# Side-chain substitutions in a minibinder against NusB

The target is the transcription antitermination protein NusB from Candidatus Coatesbacteria: MTRRRLARESALQMLYQAELAGADGVRESYWSTRFPHPEVVEFADRLVERYFADPERIDGLVRENLENYRLERLGHIERALLRAALAEMLEGETPARVVIDEAVEIGRDYAGEEAVAIVNAVLDRAARKLGLL

The starting design is a helical minibinder of 92 residues: MKELIEELIDEIRKLYEKLKKNPEIAKDKKLMEKMEESLEALEKVKKGEGSIDEVLDGELLFYLFKWAMRGKISPEDVQGIFKLMRKIKAAQ

Structure prediction before any mutation:
């Protein structure tokens, strides 16, 4: 597993955990028993921190690009994954196509083919609205 | 410290034996190998050999959380292991 992939999956796990168990101290708790390469920690933490810096913007992007779905009706994995991917996309250092492709592969791995369709559709639409595709 | 290590061994072994009986999970060589390595490292630590840091490297919890998120492992079982690892880390 590459460092970037491990970091993206770690951000997914942290955002999932924050939703279910609370956001306070989630980073510290998550890393307290995990010692990956510092680059993994730095990358994953940037994604999580970017989401929490403006969660209403990121959740708004998801809502705008969901058809006939409410954000609150998404599976927990799909929601956390979209939040992490949009945080990375808004950072602007990784090409949007790469962000989308990674999110789709992670979504398939964690939640199966149904996740692939919705993750791809929402991120593709969001990226086009943002002028990143 | 020894009592927390024994509790952690018991929790990991209990989960390991449960997961061995699930064909889908048992095929994940990476998770099963990490569990076996963790148990071996903890038994050495219990004997005064080796370092608890080899268990606390976090790869086991990453895979356990992944499989719990996939709905294949009980979140309560993973949480028990996580809490014990945190207690051990705090006691160092």
């Amino acid at each position: 597993m590459t460092r970037r992939r491990l970091a993206r999956e770690s951000a997914l796990q942290m955002l999932y955990q924050a939703e279910l168990a609370g956001a306070d101290g989630v980073r510290e708790s998550y890393w307290s028993t995990r010692f990956p390469h510092p680059e993994v920690v730095e990358f994953a933490d940037r994604l999580v921190e970017r989401y929490f810096a403006d969660p209403e913007r990121i959740d708004g992007l998801v809502r705008e690009n969901l058809e006939n779905y409410r954000l609150e009706r998404l599976g927990h994995i799909e929601r956390a994954l979209l939040r992490a991917a949009l945080a990375e996309m808004l950072e602007g250092e990784t090409p949007a196509r790469v962000v989308i492709d990674e999110a789709v592969e992670i979504g398939r791995d964690y939640a199966g083919e149904e996740a692939v369709a919705i993750v791809n559709a929402v991120l593709d639409r969001a990226a086009r609205k943002l002028g990143l595709l | 410290m020894k009592e927390l290590i024994e509790e952690l061994i018991d929790e990991i072994r209990k989960l390991y034996e449960k997961l061995k009986k699930n064909p889908e999970i048992a095929k994940d060589k990476k998770l099963m190998e990490k569990m076996e390595e963790s148990l071996e490292a903890l038994e050495k630590v219990k004997k005064g050999e080796g370092s608890i840091d080899e268990v606390l490297d976090g790869e086991l919890l990453f895979y356990l959380f992944k499989w719990a998120m996939r709905g294949k492992i009980s979140p309560e079982d993973v949480q028990g292991i996580f809490k014990l690892m945190r207690k051990i880390k705090a006691a160092q």

The site has a helical face and an adjoining loop. On the face, target Leu12, Tyr16, Ile77 and Tyr110 offer nonpolar surface beside Gln13 and the acidic Glu9 and Asp109. Binder helix 5 meets this face with Phe62, Lys66, Met69 and Arg70. The target stretch from Ser29 to Pro36 runs from a helix into the loop and meets binder helices 4, 5 and 6.

All structures and binding effects described here are computed, and none is measured. Each round alters the baseline, the best design so far, and is judged against it.

## Helix 5 and its flanks

Round 1 puts glutamate in place of Leu56 and asparagine in place of Lys66. Leu56 grazes the target loop, while Lys66 forms salt bridges with target Glu9 and Asp109 and lies against Tyr110. Computed binding goes down sharply. The binder shifts, with Glu56 resting on target Thr33 and Asn66 only brushing Gln13 and Tyr110. Loss of the salt bridges is a likely cause.

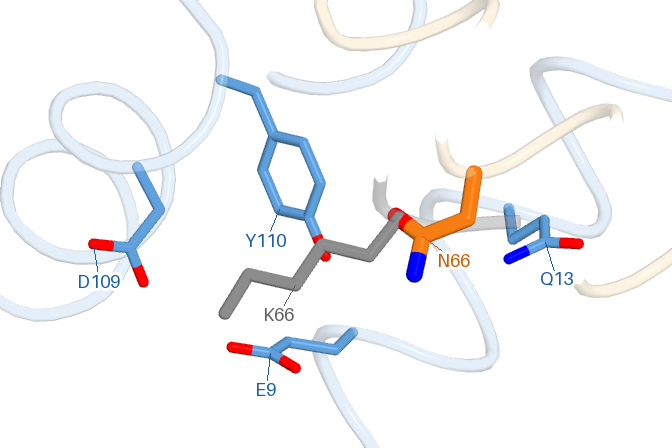
Asparagine in place of Lys66, with the old side chain gray, the new one orange, and target Glu9, Gln13, Asp109 and Tyr110 blue. These views use one predicted model apiece and draw its polar contacts as dashes; the text goes by what most predictions agree on, which may be fewer bonds.

Round 2 tries serine in place of Tyr63, which skims target Met1, and leucine in place of Met69, which nestles among target Leu12, Gln13, Tyr16, Ile77 and Tyr110. The calculation strongly disfavors the pair and yields no reliable structure for the complex. Branched leucine may fit this patch less well than the longer, flexible methionine.

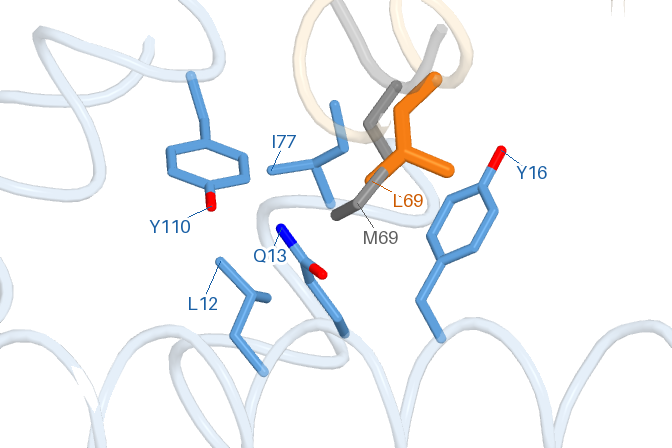
Leucine in place of Met69, among target Leu12, Gln13, Tyr16, Ile77 and Tyr110.

In round 3, arginine stands in place of Lys66 and alanine in place of Arg70. Both original residues touch target Tyr110, with Lys66 pairing with the acids and Arg70 hydrogen bonding to the Asp109 backbone. Computed binding falls steeply, and the binder's placement is uncertain. Keeping a positive charge at 66 seems insufficient when the side chain at 70 is also cut short.

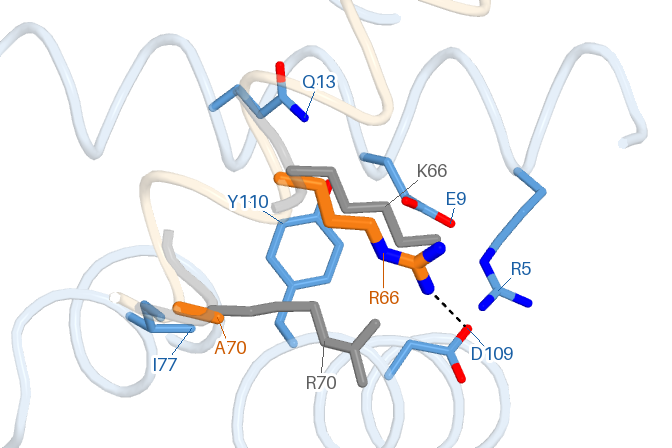
Arginine in place of Lys66 and alanine in place of Arg70, near target Glu9, Asp109 and Tyr110.

Round 4 introduces leucine in place of the salt-bridging Lys66 and aspartate in place of Lys89, which lightly touches target Ser32 and Phe35. This variant is heavily disfavored, with no dependable pose. Leucine cannot pair with the target's acids, which may account for the loss.

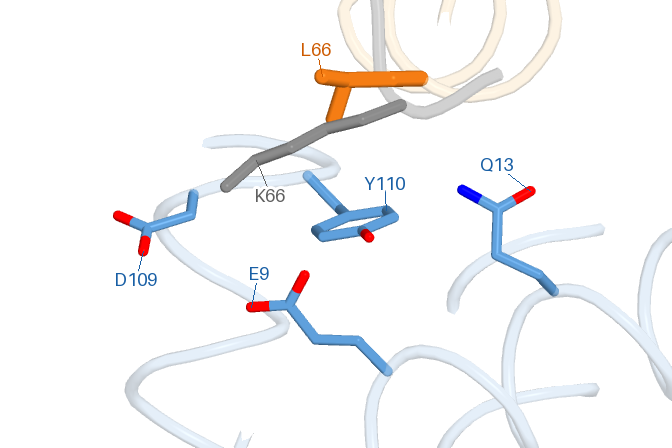
Leucine in place of Lys66, facing target Glu9, Asp109 and Tyr110.

Round 5 combines leucine in place of Met69, on the nonpolar patch, with tryptophan in place of Phe82, which rests on target Ser29. The result is a large drop in computed binding. Trp82 adds contact with target Gln17, but Leu69 does not reach target Leu12, and binder Lys66 loses its bridge to Glu9. Poorer filling of the patch would explain both leucine variants, though neither isolates it.

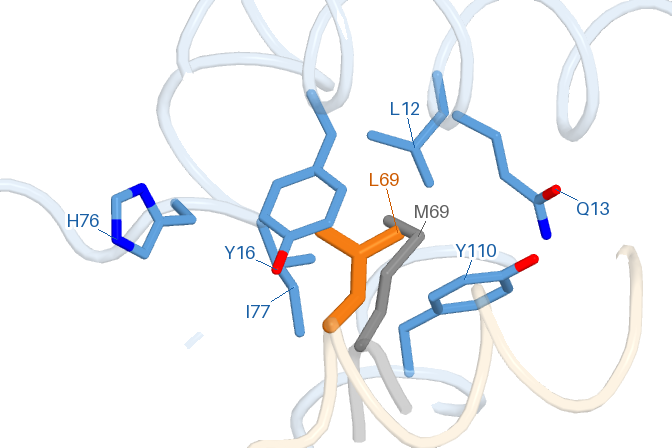
Leucine in place of Met69, beside target Leu12, Tyr16, His76, Ile77 and Tyr110.

Round 6 puts tyrosine in place of both Asp57 and Phe62. Asp57 shares a backbone hydrogen bond with target Phe35, and Phe62 lies against target Met1, Leu6, Glu9 and Gln13. The pair is strongly disfavored by the calculation. No trustworthy pose emerges, so poor accommodation of the added hydroxyl at 62 is only a possibility.

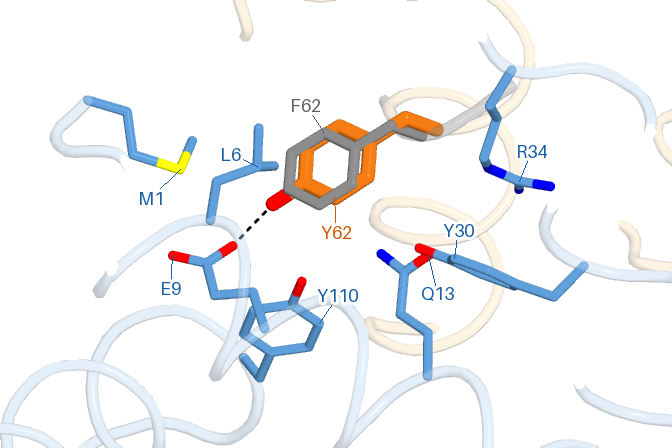
Tyrosine in place of Phe62, near target Met1, Leu6, Glu9 and Gln13.

Round 7 tests methionine in place of Leu56, at the edge of the target loop, and threonine in place of Lys66, between the target's acids. Computed binding drops far below the baseline, leaving the contacts unresolved. Threonine is short, neutral and a poor helix former, any of which could matter.

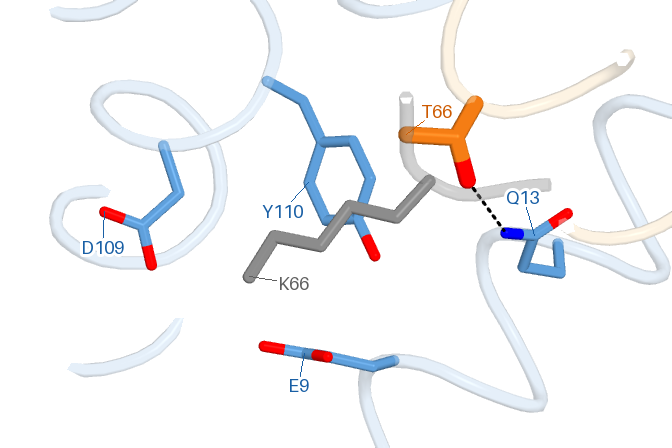
Threonine in place of Lys66, with target Glu9, Asp109 and Tyr110.

Round 8 has tryptophan in place of Leu61, which leans on target Thr33, and valine in place of Lys66, the partner of target Glu9 and Asp109. The calculation disfavors this design by a wide margin and cannot place it reliably. The missing charge is a plausible cause, as is the added bulk at 61.

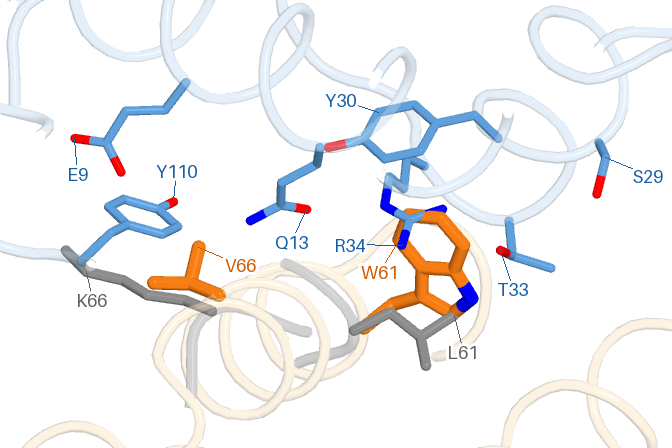
Tryptophan in place of Leu61 and valine in place of Lys66, overlaid on the baseline pose near target Glu9, Thr33 and Tyr110.

Round 9 sets glutamate in place of Leu61, against target Thr33, and tryptophan in place of Met69, on the nonpolar patch. Computed binding goes down greatly, and no clear arrangement is predicted. A rigid indole may be too large for the space that methionine occupies.

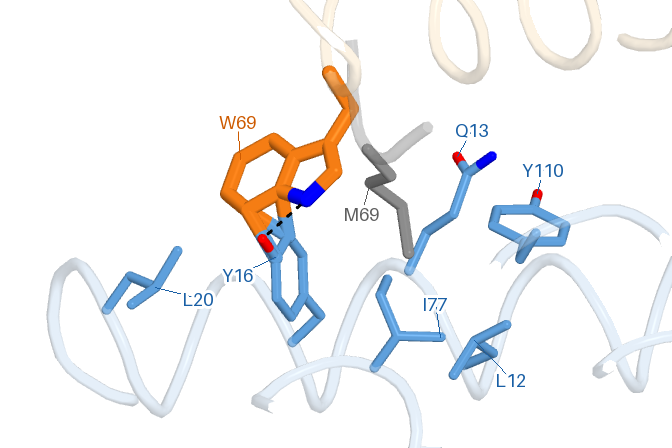
Tryptophan in place of Met69, among target Leu12, Tyr16, Leu20, Ile77 and Tyr110.

Round 10 uses isoleucine in place of the loop-grazing Leu56 and leucine in place of the salt-bridging Lys66. The variant is strongly disfavored and its pose is uncertain. Because the substitution at 56 is conservative, suspicion falls mainly on the loss of lysine.

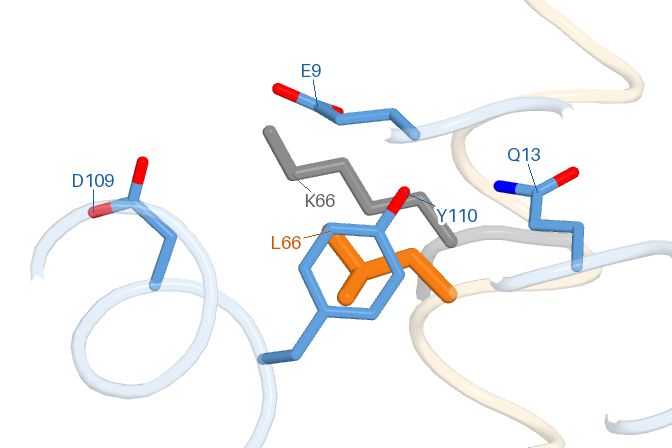
Leucine in place of Lys66, near target Glu9, Gln13, Asp109 and Tyr110.

Round 11 brings tryptophan in place of Arg70, which engages target Asp109 and Tyr110, and tyrosine in place of Arg86, which skims target Ser29, Ser32 and Thr33. A steep fall in computed binding follows, without a credible pose. Aromatic rings may be poor replacements for flexible, charged hydrogen bond donors at these polar contacts.

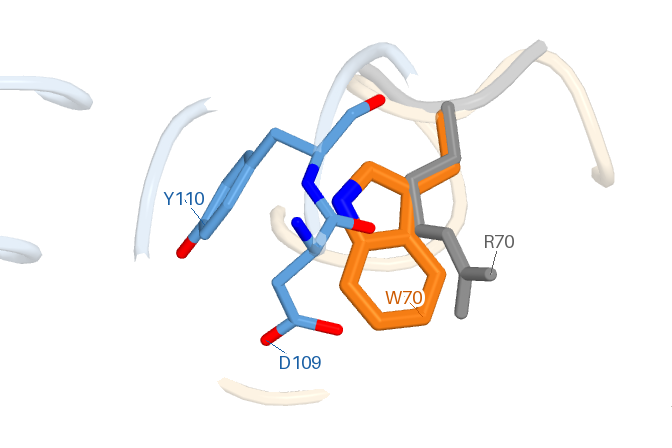
Tryptophan in place of Arg70, overlaid on the baseline pose beside target Asp109 and Tyr110.

## Contacts along helices 5 and 6

Round 12, still on the starting design, puts glutamine in place of Glu7, which has no lasting target contact, and arginine in place of Phe82, which rests on target Ser29. Computed binding goes up. Arg82 hydrogen bonds to both the side chain and backbone of Ser29, although it approaches the like charge of target Arg34. Binder Phe65 also gains contact with target Gln13, and binder Arg86 with Thr33. Gln7 stays out of the interface, so the polar match at 82 is the likelier, though unisolated, explanation. Both substitutions enter the baseline.

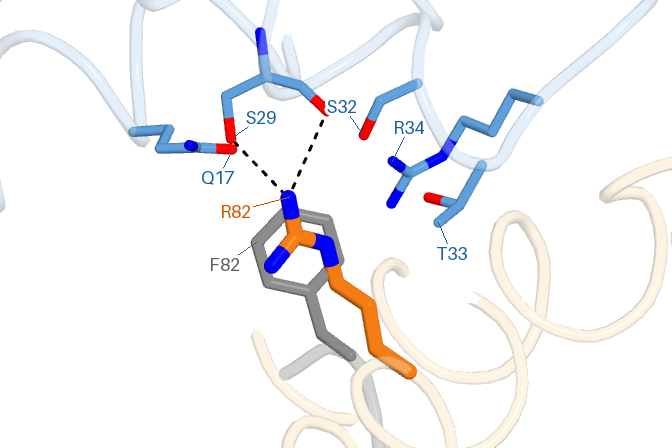
Arginine in place of Phe82, near target Ser29, Ser32, Thr33 and Arg34.

Round 13 tries leucine in place of Asp57, whose backbone bonds to target Phe35, and aspartate in place of Lys66, opposite the target's acids. The calculation strongly disfavors them. The binder shifts, Leu57 makes no steady contact, Asp66 merely brushes target Gln13, and binder Phe62 leaves target Met1 and Leu6. Repulsion between Asp66 and the acids probably contributes.

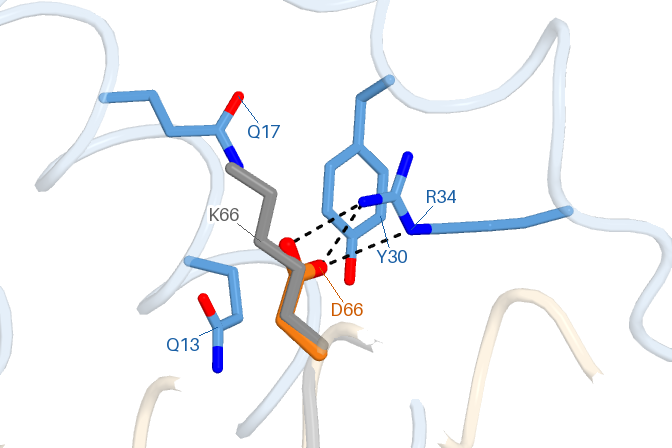
Aspartate in place of Lys66, with the old binder overlaid on the new pose near target Gln13, Gln17, Tyr30 and Arg34.

Round 14 pairs glutamate in place of Leu61, on target Thr33, with aspartate in place of Lys83, which lacks a regular partner on the target. Computed binding goes down, though less severely than in earlier losses. Glu61 forms a hydrogen bond with Thr33, which may not repay the lost nonpolar contact and the cost of stripping water from a carboxylate. The charge reversal at 83 could also contribute.

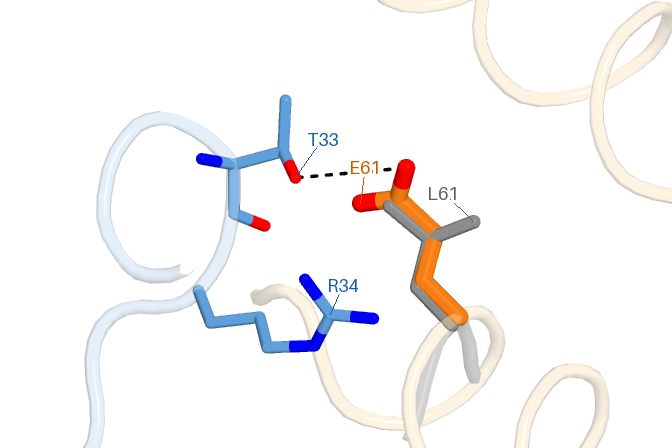
Glutamate in place of Leu61, beside target Thr33 and Arg34.

In round 15, leucine goes in place of the salt-bridging Lys66 and phenylalanine in place of Lys89, which now lies against target Phe35. The design is heavily disfavored, and its contacts cannot be assigned. Whatever a ring offers at 89, it apparently does not offset the loss of lysine at 66.

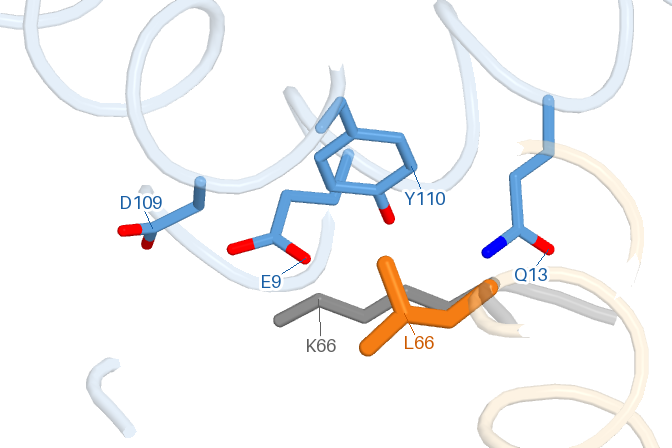
Leucine in place of Lys66, opposite target Glu9, Asp109 and Tyr110.

Round 16 puts tyrosine in place of Phe62, against target Met1, Leu6, Glu9 and Gln13, and arginine in place of Lys66, at the acids. Computed binding declines sharply. Arg66 keeps the salt bridges but nears the positive target Arg5, while Tyr62 hydrogen bonds to target Ser10 and leaves Met1 and Glu9. Binder Asp57, Arg70 and Arg82 all lose hydrogen bonds to the target backbone, suggesting that even modest enlargements here disturb the wider fit.

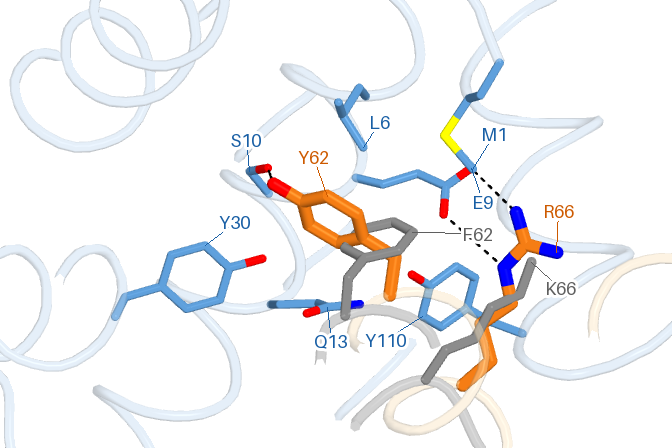
Tyrosine in place of Phe62 and arginine in place of Lys66, with target Leu6, Glu9, Ser10, Gln13 and Tyr110.

## Around target Thr33

Round 17 introduces phenylalanine in place of Leu56 and leucine in place of Gly58. In this baseline, Leu56 only grazes target Thr33 and Phe35, and Gly58 target Thr33 and Arg34. The pair is favored by the calculation. Phe56 settles against Thr33 and Phe35, whereas Leu58 finds no steady partner. Binder Glu59 gains a salt bridge with target Arg34 and contact with Pro36, and binder Phe62 also reaches Arg34. Binder Asp57 loses its backbone bond, but Arg82 no longer crowds target Arg34. Better packing and charge pairing along the loop probably explain the gain, and either substitution could promote them. Both are carried forward.

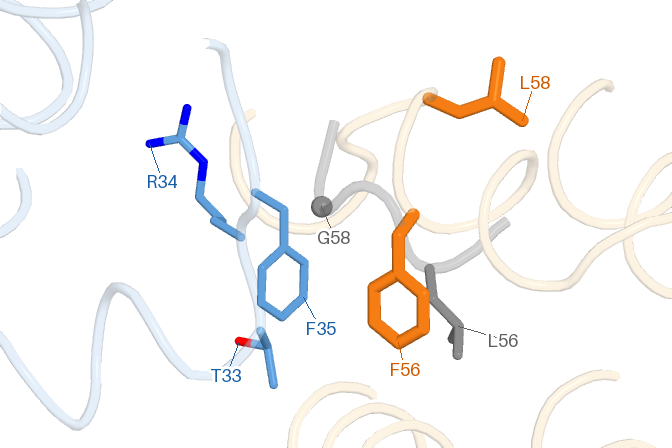
Phenylalanine in place of Leu56 and leucine in place of Gly58, by target Thr33, Arg34 and Phe35.

Round 18 tests histidine in place of Arg82, hydrogen bonded to target Ser29, and glutamine in place of Met85, which skims target Thr33. Computed binding goes down by a large margin. His82 bonds to Thr33 instead of Ser29, and Gln85 remains peripheral. Binder Glu59 trades its bridge with target Arg34 for a bond to the Phe35 backbone, and binder Phe62 and Phe65 lose contact with target Arg34 and Tyr30, respectively. Histidine may be too short to reproduce arginine's bonds.

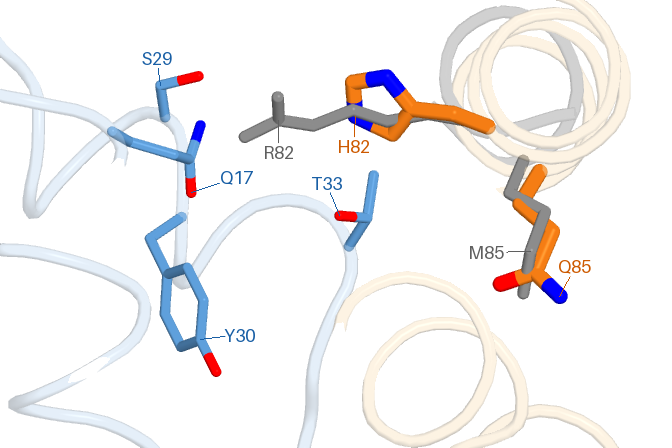
Histidine in place of Arg82 and glutamine in place of Met85, near target Gln17, Ser29, Tyr30 and Thr33.

## The whole interface

The best design comes from round 17 and carries Gln7, Phe56, Leu58 and Arg82. Its predicted interface is a confident one, and the calculation favors it far above the start.

Its sequence is: MKELIEQLIDEIRKLYEKLKKNPEIAKDKKLMEKMEESLEALEKVKKGEGSIDEVFDLELLFYLFKWAMRGKISPEDVQGIRKLMRKIKAAQ

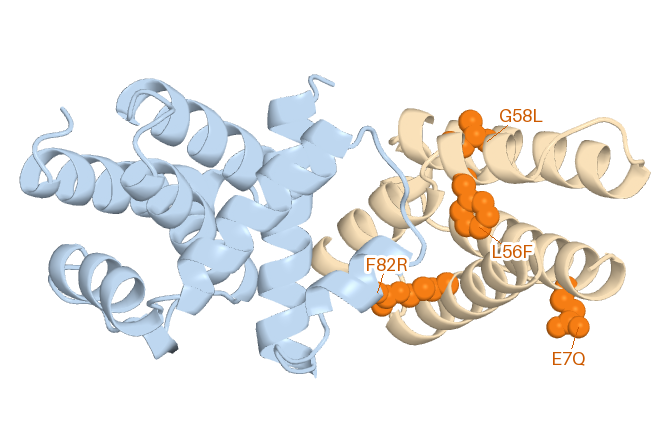
The final complex, with the target pale blue, the binder pale orange and the side chains that differ from the start as orange spheres.

On the target's helical face, the predictions favor keeping the binder's original residues: Phe62 against target Leu6 and Gln13, Phe65 against Gln13 and Tyr30, flexible Met69 on the nonpolar patch, and positive Lys66 and Arg70 by target Asp109 and Tyr110. Every variant lacking Lys66 is strongly disfavored, even with arginine there. Around the target loop, the predictions favor an aromatic ring at binder position 56 against Phe35, together with leucine at 58, an acid at 59 for Arg34, leucine at 61 on Thr33, and long hydrogen bond donors at 82 and 86 for Ser29.

The predictions argue against neutral or acidic residues at binder position 66, leucine or tryptophan at 69, tyrosine at 62, glutamate at 61, and giving up arginine at 70 or 82. Because substitutions always come in pairs, each preference is an inference, firmest where it recurs with different partners.